# Recognition of a YmaF family protein by a minibinder

The target is a YmaF family protein from a Candidatus Fermentithermobacillaceae bacterium, and the sequence used may represent a single domain. Its partner is a designed minibinder of 94 residues.

Target sequence: MEEKNEVTAREAGGQHVHDYFGRTSVDRGHFHTFTGSTNVQTVVVGGHAHEYANVTRVAENHVHRMHGVSSVQMPVMMGHVHRLQGTTTVDDNHSHVYDVYTGLQRVPRNVRRGRFFGPFRLKAEGAEPPEEPRPRRKSRVRTPEADEKP

Starting binder sequence: QNLLDLLKDFSPELLKVLREKAKKVLSGKLEFAEIENVKFKGGEIKQINFYKEDYDYDYDPSKYKATLFMRKNGQYFYFNVTIKKFLKLLKKAQ

All structures and binding outcomes described here come from computation, not from measurement.

The site spans several target strands and their neighbouring loops. In one region, binder F32 rests against target G22, R23, F31 and T33, while binder Y51 and E53 meet target F21. In another, binder Q47 hydrogen-bonds to the backbone of target D99 and Y101. Binder F69 and Y78 cover a largely nonpolar surface made of target M74, V76, V81, Y101, G103 and L104.

Each variant is built on and compared with the reference, the best design up to that point.

## 1. E34Q

E34Q makes the binder more likely to bind, by the model, and becomes the reference. In the binder's first strand, E34 forms a salt bridge with target R23, whereas the neutral glutamine only grazes target R23 and D147. The pose also shifts, so the gain may lie in the overall fit. A salt bridge seen in a structure is not necessarily worth keeping.

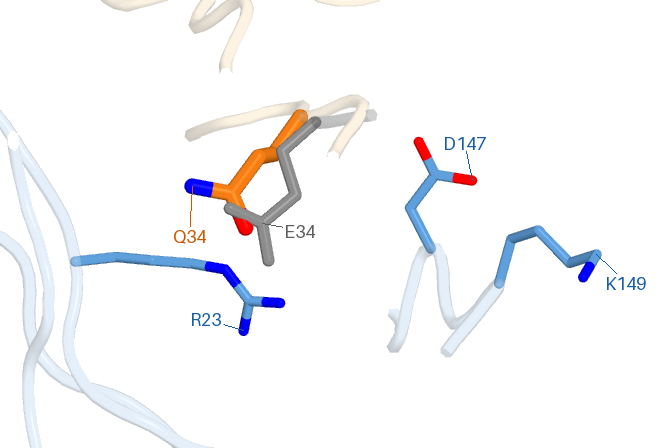
E34Q near target R23, D147 and K149, with the old side chain gray, the new one orange and target residues blue. In every panel, a dashed line is a polar contact in that particular model; a bond that most other predictions lack is treated as absent in the text.

## 2. F77Y

With F77Y, the predicted likelihood of binding is about the same, and the reference stands. Either ring, projecting from the binder's fourth strand, lies against target M77. The added hydroxyl appears to find no useful partner.

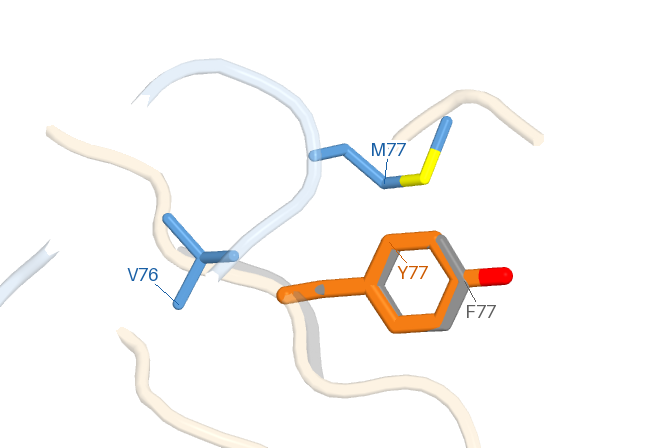
F77Y beside target V76 and M77.

## 3. Y76F

The model finds Y76F about as likely to bind as the reference, so it is not adopted. Binder Y76, in the fourth strand, contacts target V76 and shares a backbone hydrogen bond with target M77. Phenylalanine merely brushes target residues M74 to M77. New contacts elsewhere may compensate: binder E36 forms a salt bridge with target K149, and binder V38 meets target P150.

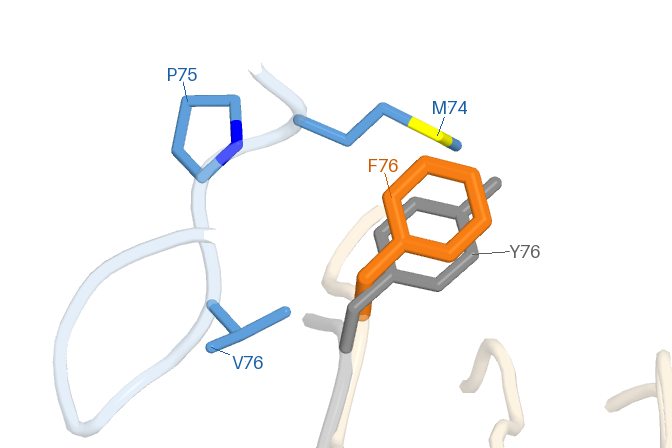
Y76F beside target M74, P75 and V76.

## 4. Q75P

Q75P is less likely to bind, by the model, and is dropped. Proline sits more closely against target M77 than the glutamine does, but the pose moves, and packing is lost between binder E31 and target T33 and between binder F32 and target F31. Proline restricts the backbone and lacks an amide hydrogen, which may distort the fourth strand.

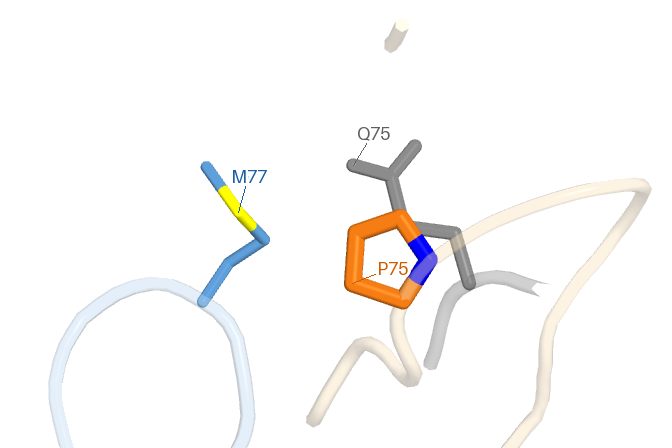
Q75P near target M77, with the old binder superimposed on the new pose.

## 5. E36K

The charge reversal E36K leaves the design far less likely to bind in the model. This first-strand glutamate makes only glancing contact with target D99, while lysine hydrogen-bonds to that residue's backbone. In the altered pose, binder Q47 loses its own bond to that backbone, binder E53 leaves target F21, and binder F32 trades target F31 for F21. The new bond seems to come at the expense of a better arrangement.

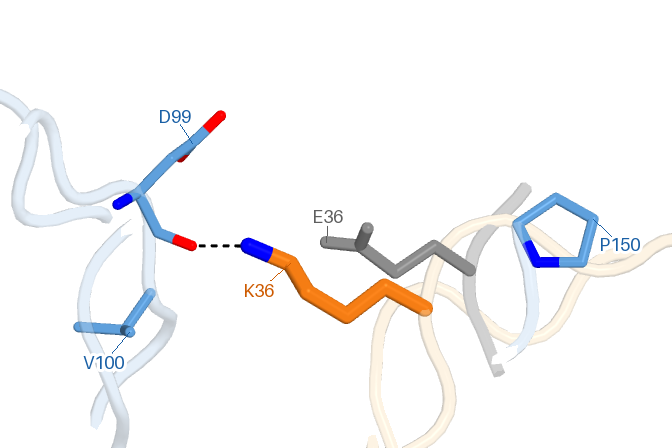
E36K with target D99, V100 and P150.

## 6. E31S

Predicted binding becomes less likely with E31S. From a binder loop, E31 packs against and hydrogen-bonds to target T33, touches target P144 and forms a salt bridge with target R57. Serine keeps only a faint contact with T33, and the binder repositions. It probably lacks both the reach and the charge that this site rewards.

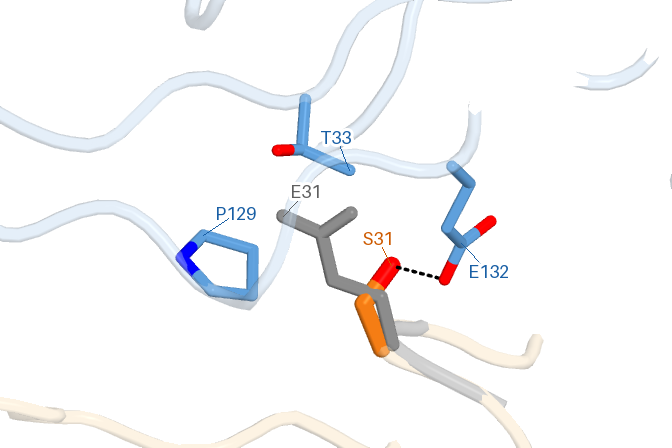
E31S with target T33, P129 and E132, the old binder overlaid on the new pose.

## 7. Y78F

Y78F is far less likely to bind, according to the model. The fourth-strand tyrosine lies on target V81, T102, G103 and L104. Phenylalanine keeps all but T102, in a shifted pose where binder N49 bonds to the backbone of target F21. Only a hydroxyl is removed, which suggests that it helps seat the ring, although the modest contact changes do not explain so large a loss.

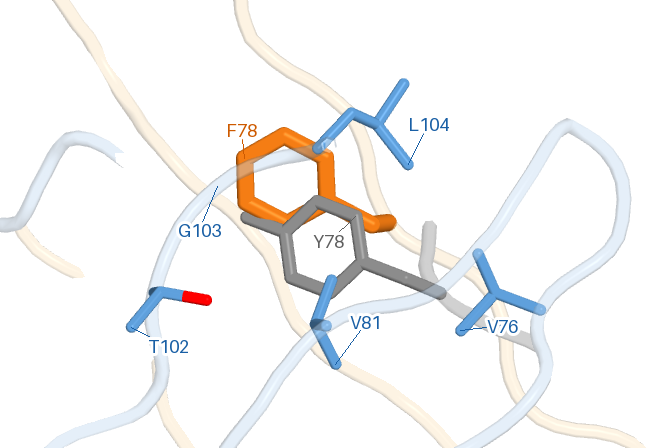
Y78F among target V76, V81, T102, G103 and L104.

## 8. A33F+Q34K+Y57W+Y76F

Together, A33F+Q34K+Y57W+Y76F make modelled binding far less likely. In the reference, binder A33 and Q34 skim target D147, binder Y57 engages target R134 and P135, and binder Y76 adjoins target V76 and M77. The variant cannot be placed reliably, so its contacts are unknown. Y76F alone is tolerated, which points to the other replacements or to their combination.

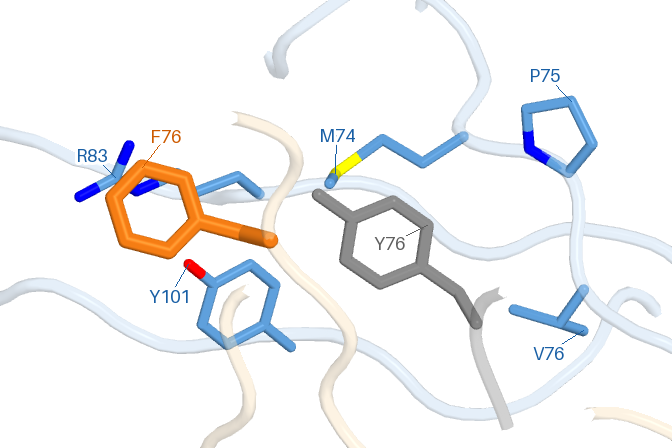
Y76F with target M74, P75, V76, R83 and Y101, the variant superimposed on the earlier design's pose.

## 9. L6I+A33G+Y57D+K85E

The combination L6I+A33G+Y57D+K85E is more likely to bind, by the model, and joins E34Q in the reference. Binder positions 6 and 85 lie in helices and have no lasting target contact before or after. Position 33 exchanges a light touch on target D147 for one on E145. In a binder loop, Y57D gives up packing against target R134 and P135, along with a hydrogen bond to the R134 backbone.

Meanwhile, binder E31 gains packing and a salt bridge with target R142. That pairing may help, as may a more negative binder near an arginine-rich stretch of the target, but no single replacement can be credited.

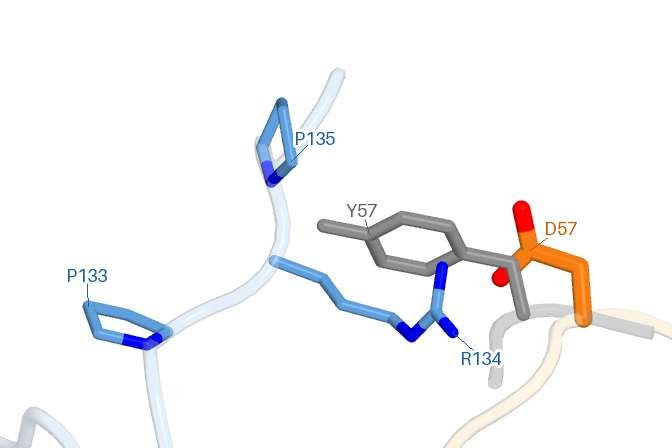
Y57D near target P133, R134 and P135.

## 10. K46R

The model rates K46R less likely to bind. Lysine in the binder's second strand leans on target Y101. Arginine preserves that contact and adds a hydrogen bond to it, but also brings its positive charge close to target R83. Repulsion plausibly outweighs the added bond.

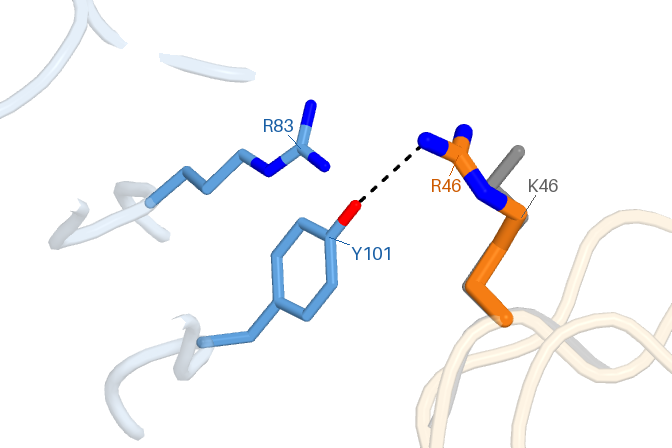
K46R with target R83 and Y101.

## 11. Y76I

Y76I lowers the computed likelihood of binding. Isoleucine contacts target V76, but the backbone hydrogen bond to target M77 disappears and the pose changes. Binder Q34 gains a hydrogen bond to target R23, while binder E31 parts from target R142 and binder F69 from target M74. Since Y76F loses the same backbone bond without penalty, the likelier cause is the exchange of a flat ring for a branched side chain.

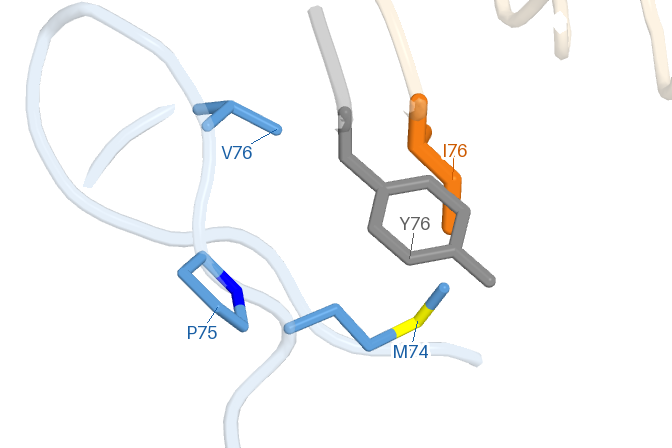
Y76I next to target M74, P75 and V76.

## 12. Q47L

With Q47L, the design is far less likely to bind, by the model. The second-strand glutamine rests on target Y101 and hydrogen-bonds to the backbone of target D99 and Y101. Leucine is similar in size but its side chain cannot make such bonds, and no dependable pose emerges. The amide apparently anchors the binder to this target strand.

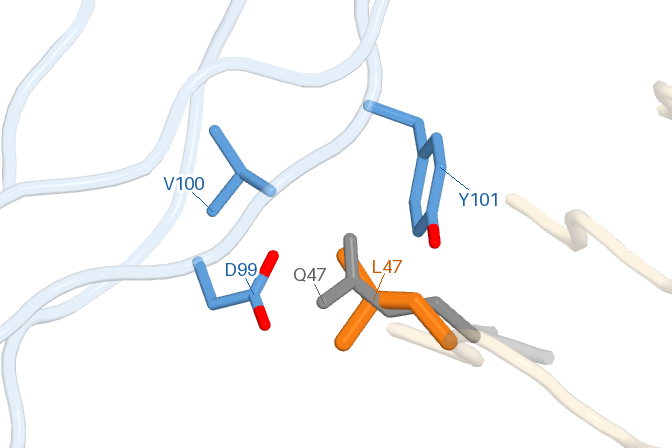
Q47L alongside target D99, V100 and Y101.

## 13. N80E

N80E raises the predicted likelihood of binding and is carried into the reference. Neither asparagine nor glutamate at this fourth-strand position holds a persistent contact with the target, so direct contacts do not explain the gain. A longer-range electrostatic effect is one possibility.

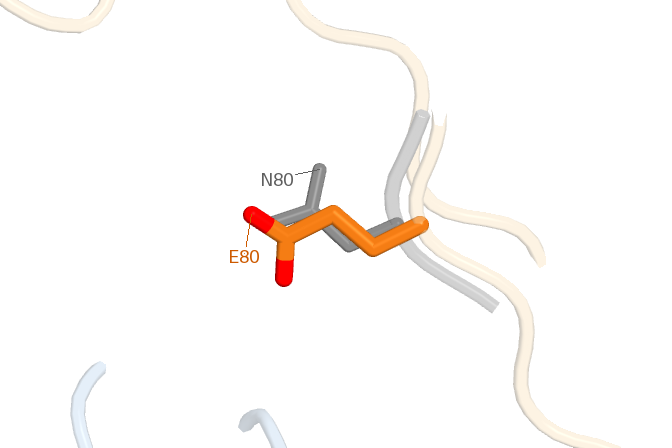
N80E, with no target residue near enough to be drawn.

## 14. Y78K

Binding is far less likely with Y78K, the model predicts. Tyrosine covers target V76, V81, G103 and L104. Of these, lysine retains only V81, and it hydrogen-bonds to the backbone of target Y101 and T102. As the pose moves, binder L30 meets target E145, but binder E31 loses packing on target T33 and binder Q47 loses its bond to the Y101 backbone. New polar contacts seem a poor substitute for the ring.

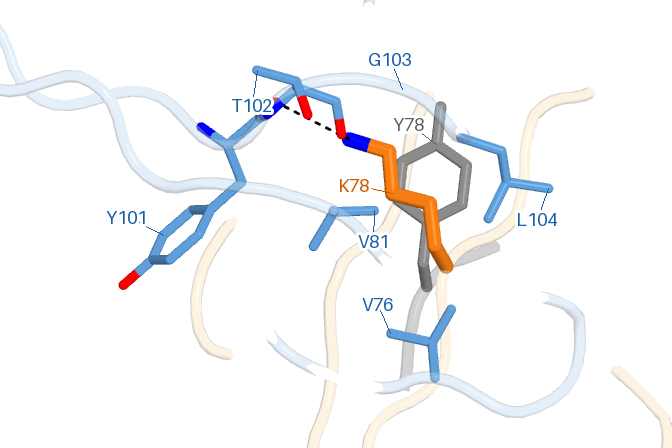
Y78K among target V76, V81, Y101, T102, G103 and L104.

## 15. E31K+F32I+E36K+Y51F

The variant E31K+F32I+E36K+Y51F is far less likely to bind in the model. Binder I32 and F51 keep their predecessors' partners. Binder K31, however, loses the salt bridge to target R142 and the hydrogen bond to target T33. The pose shifts, and binder K36 again bonds to the backbone of target D99 as binder Q47 lets go of it. Variants 5 and 6 cast suspicion on the charge reversals, although the effects are not separated here.

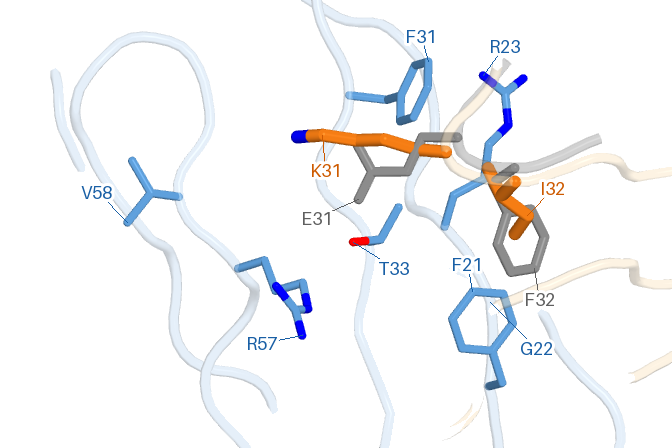
F32I and E31K with target F21, G22, R23, F31, T33, R57 and V58.

## 16. L30F

By the model, L30F is far less likely to bind. This loop leucine has no stable target contact, whereas phenylalanine reaches target V141 and E145. Binder E31 also gains a salt bridge with target R57, but binder Y78 loses contact with target V76. Disturbed packing around Y78 may matter, though the contacts do not readily account for the size of the decline.

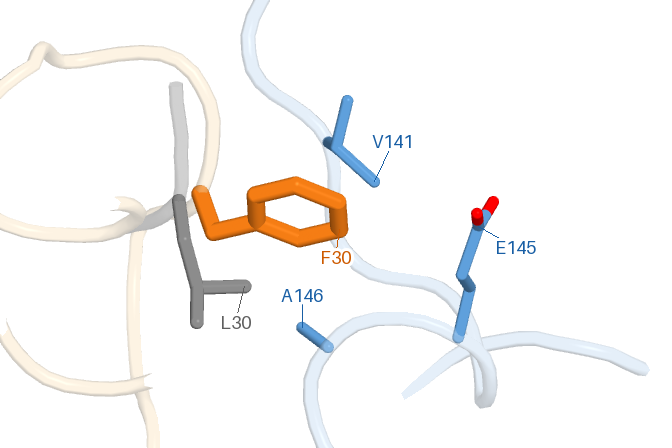
L30F near target V141, E145 and A146.

## 17. K21R+Q34K+F69R+Y78E

K21R+Q34K+F69R+Y78E sharply reduces the modelled likelihood of binding. In the reference, binder K21, in the second helix, and Q34 both hydrogen-bond to target D147. Binder F69, in the third strand, joins Y78 over target V76 and V81. The variant has no trustworthy placement. Charges on that nonpolar surface are a plausible cause, but the other replacements may contribute.

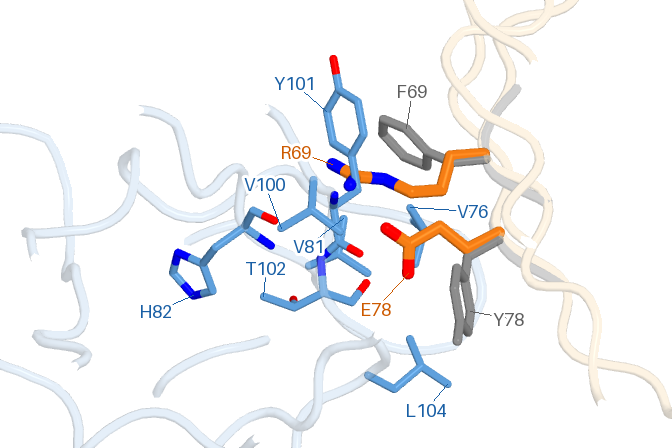
Y78E and F69R with target V76, V81, H82, V100, Y101, T102 and L104, the variant overlaid on the earlier design's pose.

## 18. Y78D

Y78D is predicted to be far less likely to bind, and the reference is retained. Tyrosine spans target V76, V81, G103 and L104, while the aspartate variant settles into no credible pose. A short, charged side chain probably cannot cover this surface, and would be costly to shield from water.

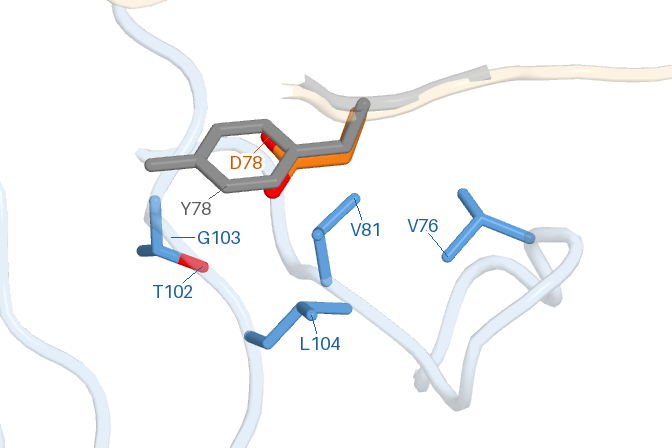
Y78D with target V76, V81, T102, G103 and L104.

## The resulting design

The best design is variant 13, which carries L6I+A33G+E34Q+Y57D+N80E+K85E. By the model, it is far more likely to bind than the starting design, and its interface is predicted with confidence.

Final binder sequence: QNLLDILKDFSPELLKVLREKAKKVLSGKLEFGQIENVKFKGGEIKQINFYKEDYDDDYDPSKYKATLFMRKNGQYFYFEVTIKEFLKLLKKAQ

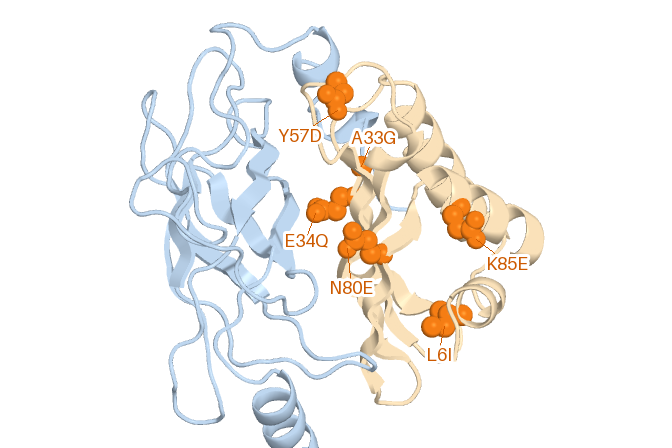
The whole final complex, with the target pale blue, the binder pale orange and side chains that differ from the start as orange spheres.

## What the target wants from a binder

The predictions favor tyrosine at binder position 78, against target V76, V81, G103 and L104, where even phenylalanine falls far short. They favor glutamine at 47, to hydrogen-bond with the backbone of target D99 and Y101, and glutamate at 31, to reach target T33 and a nearby arginine. Binder F32, Y51 and F69 supply further aromatic packing, although none is tested alone. Either phenylalanine or tyrosine serves at binder positions 76 and 77, lysine is preferred to arginine at 46, and glutamine to glutamate at 34.

Acidic residues without direct target contact, at binder positions 57, 80 and 85, accompany predicted gains, though only N80E is isolated. The binder changes to avoid are charge at 78, lysine at 36, proline at 75, isoleucine at 76 and phenylalanine at 30. Several of these create new contacts while disturbing existing ones, and the predictions favor keeping binder E31, Q47 and Y78 seated on their partners.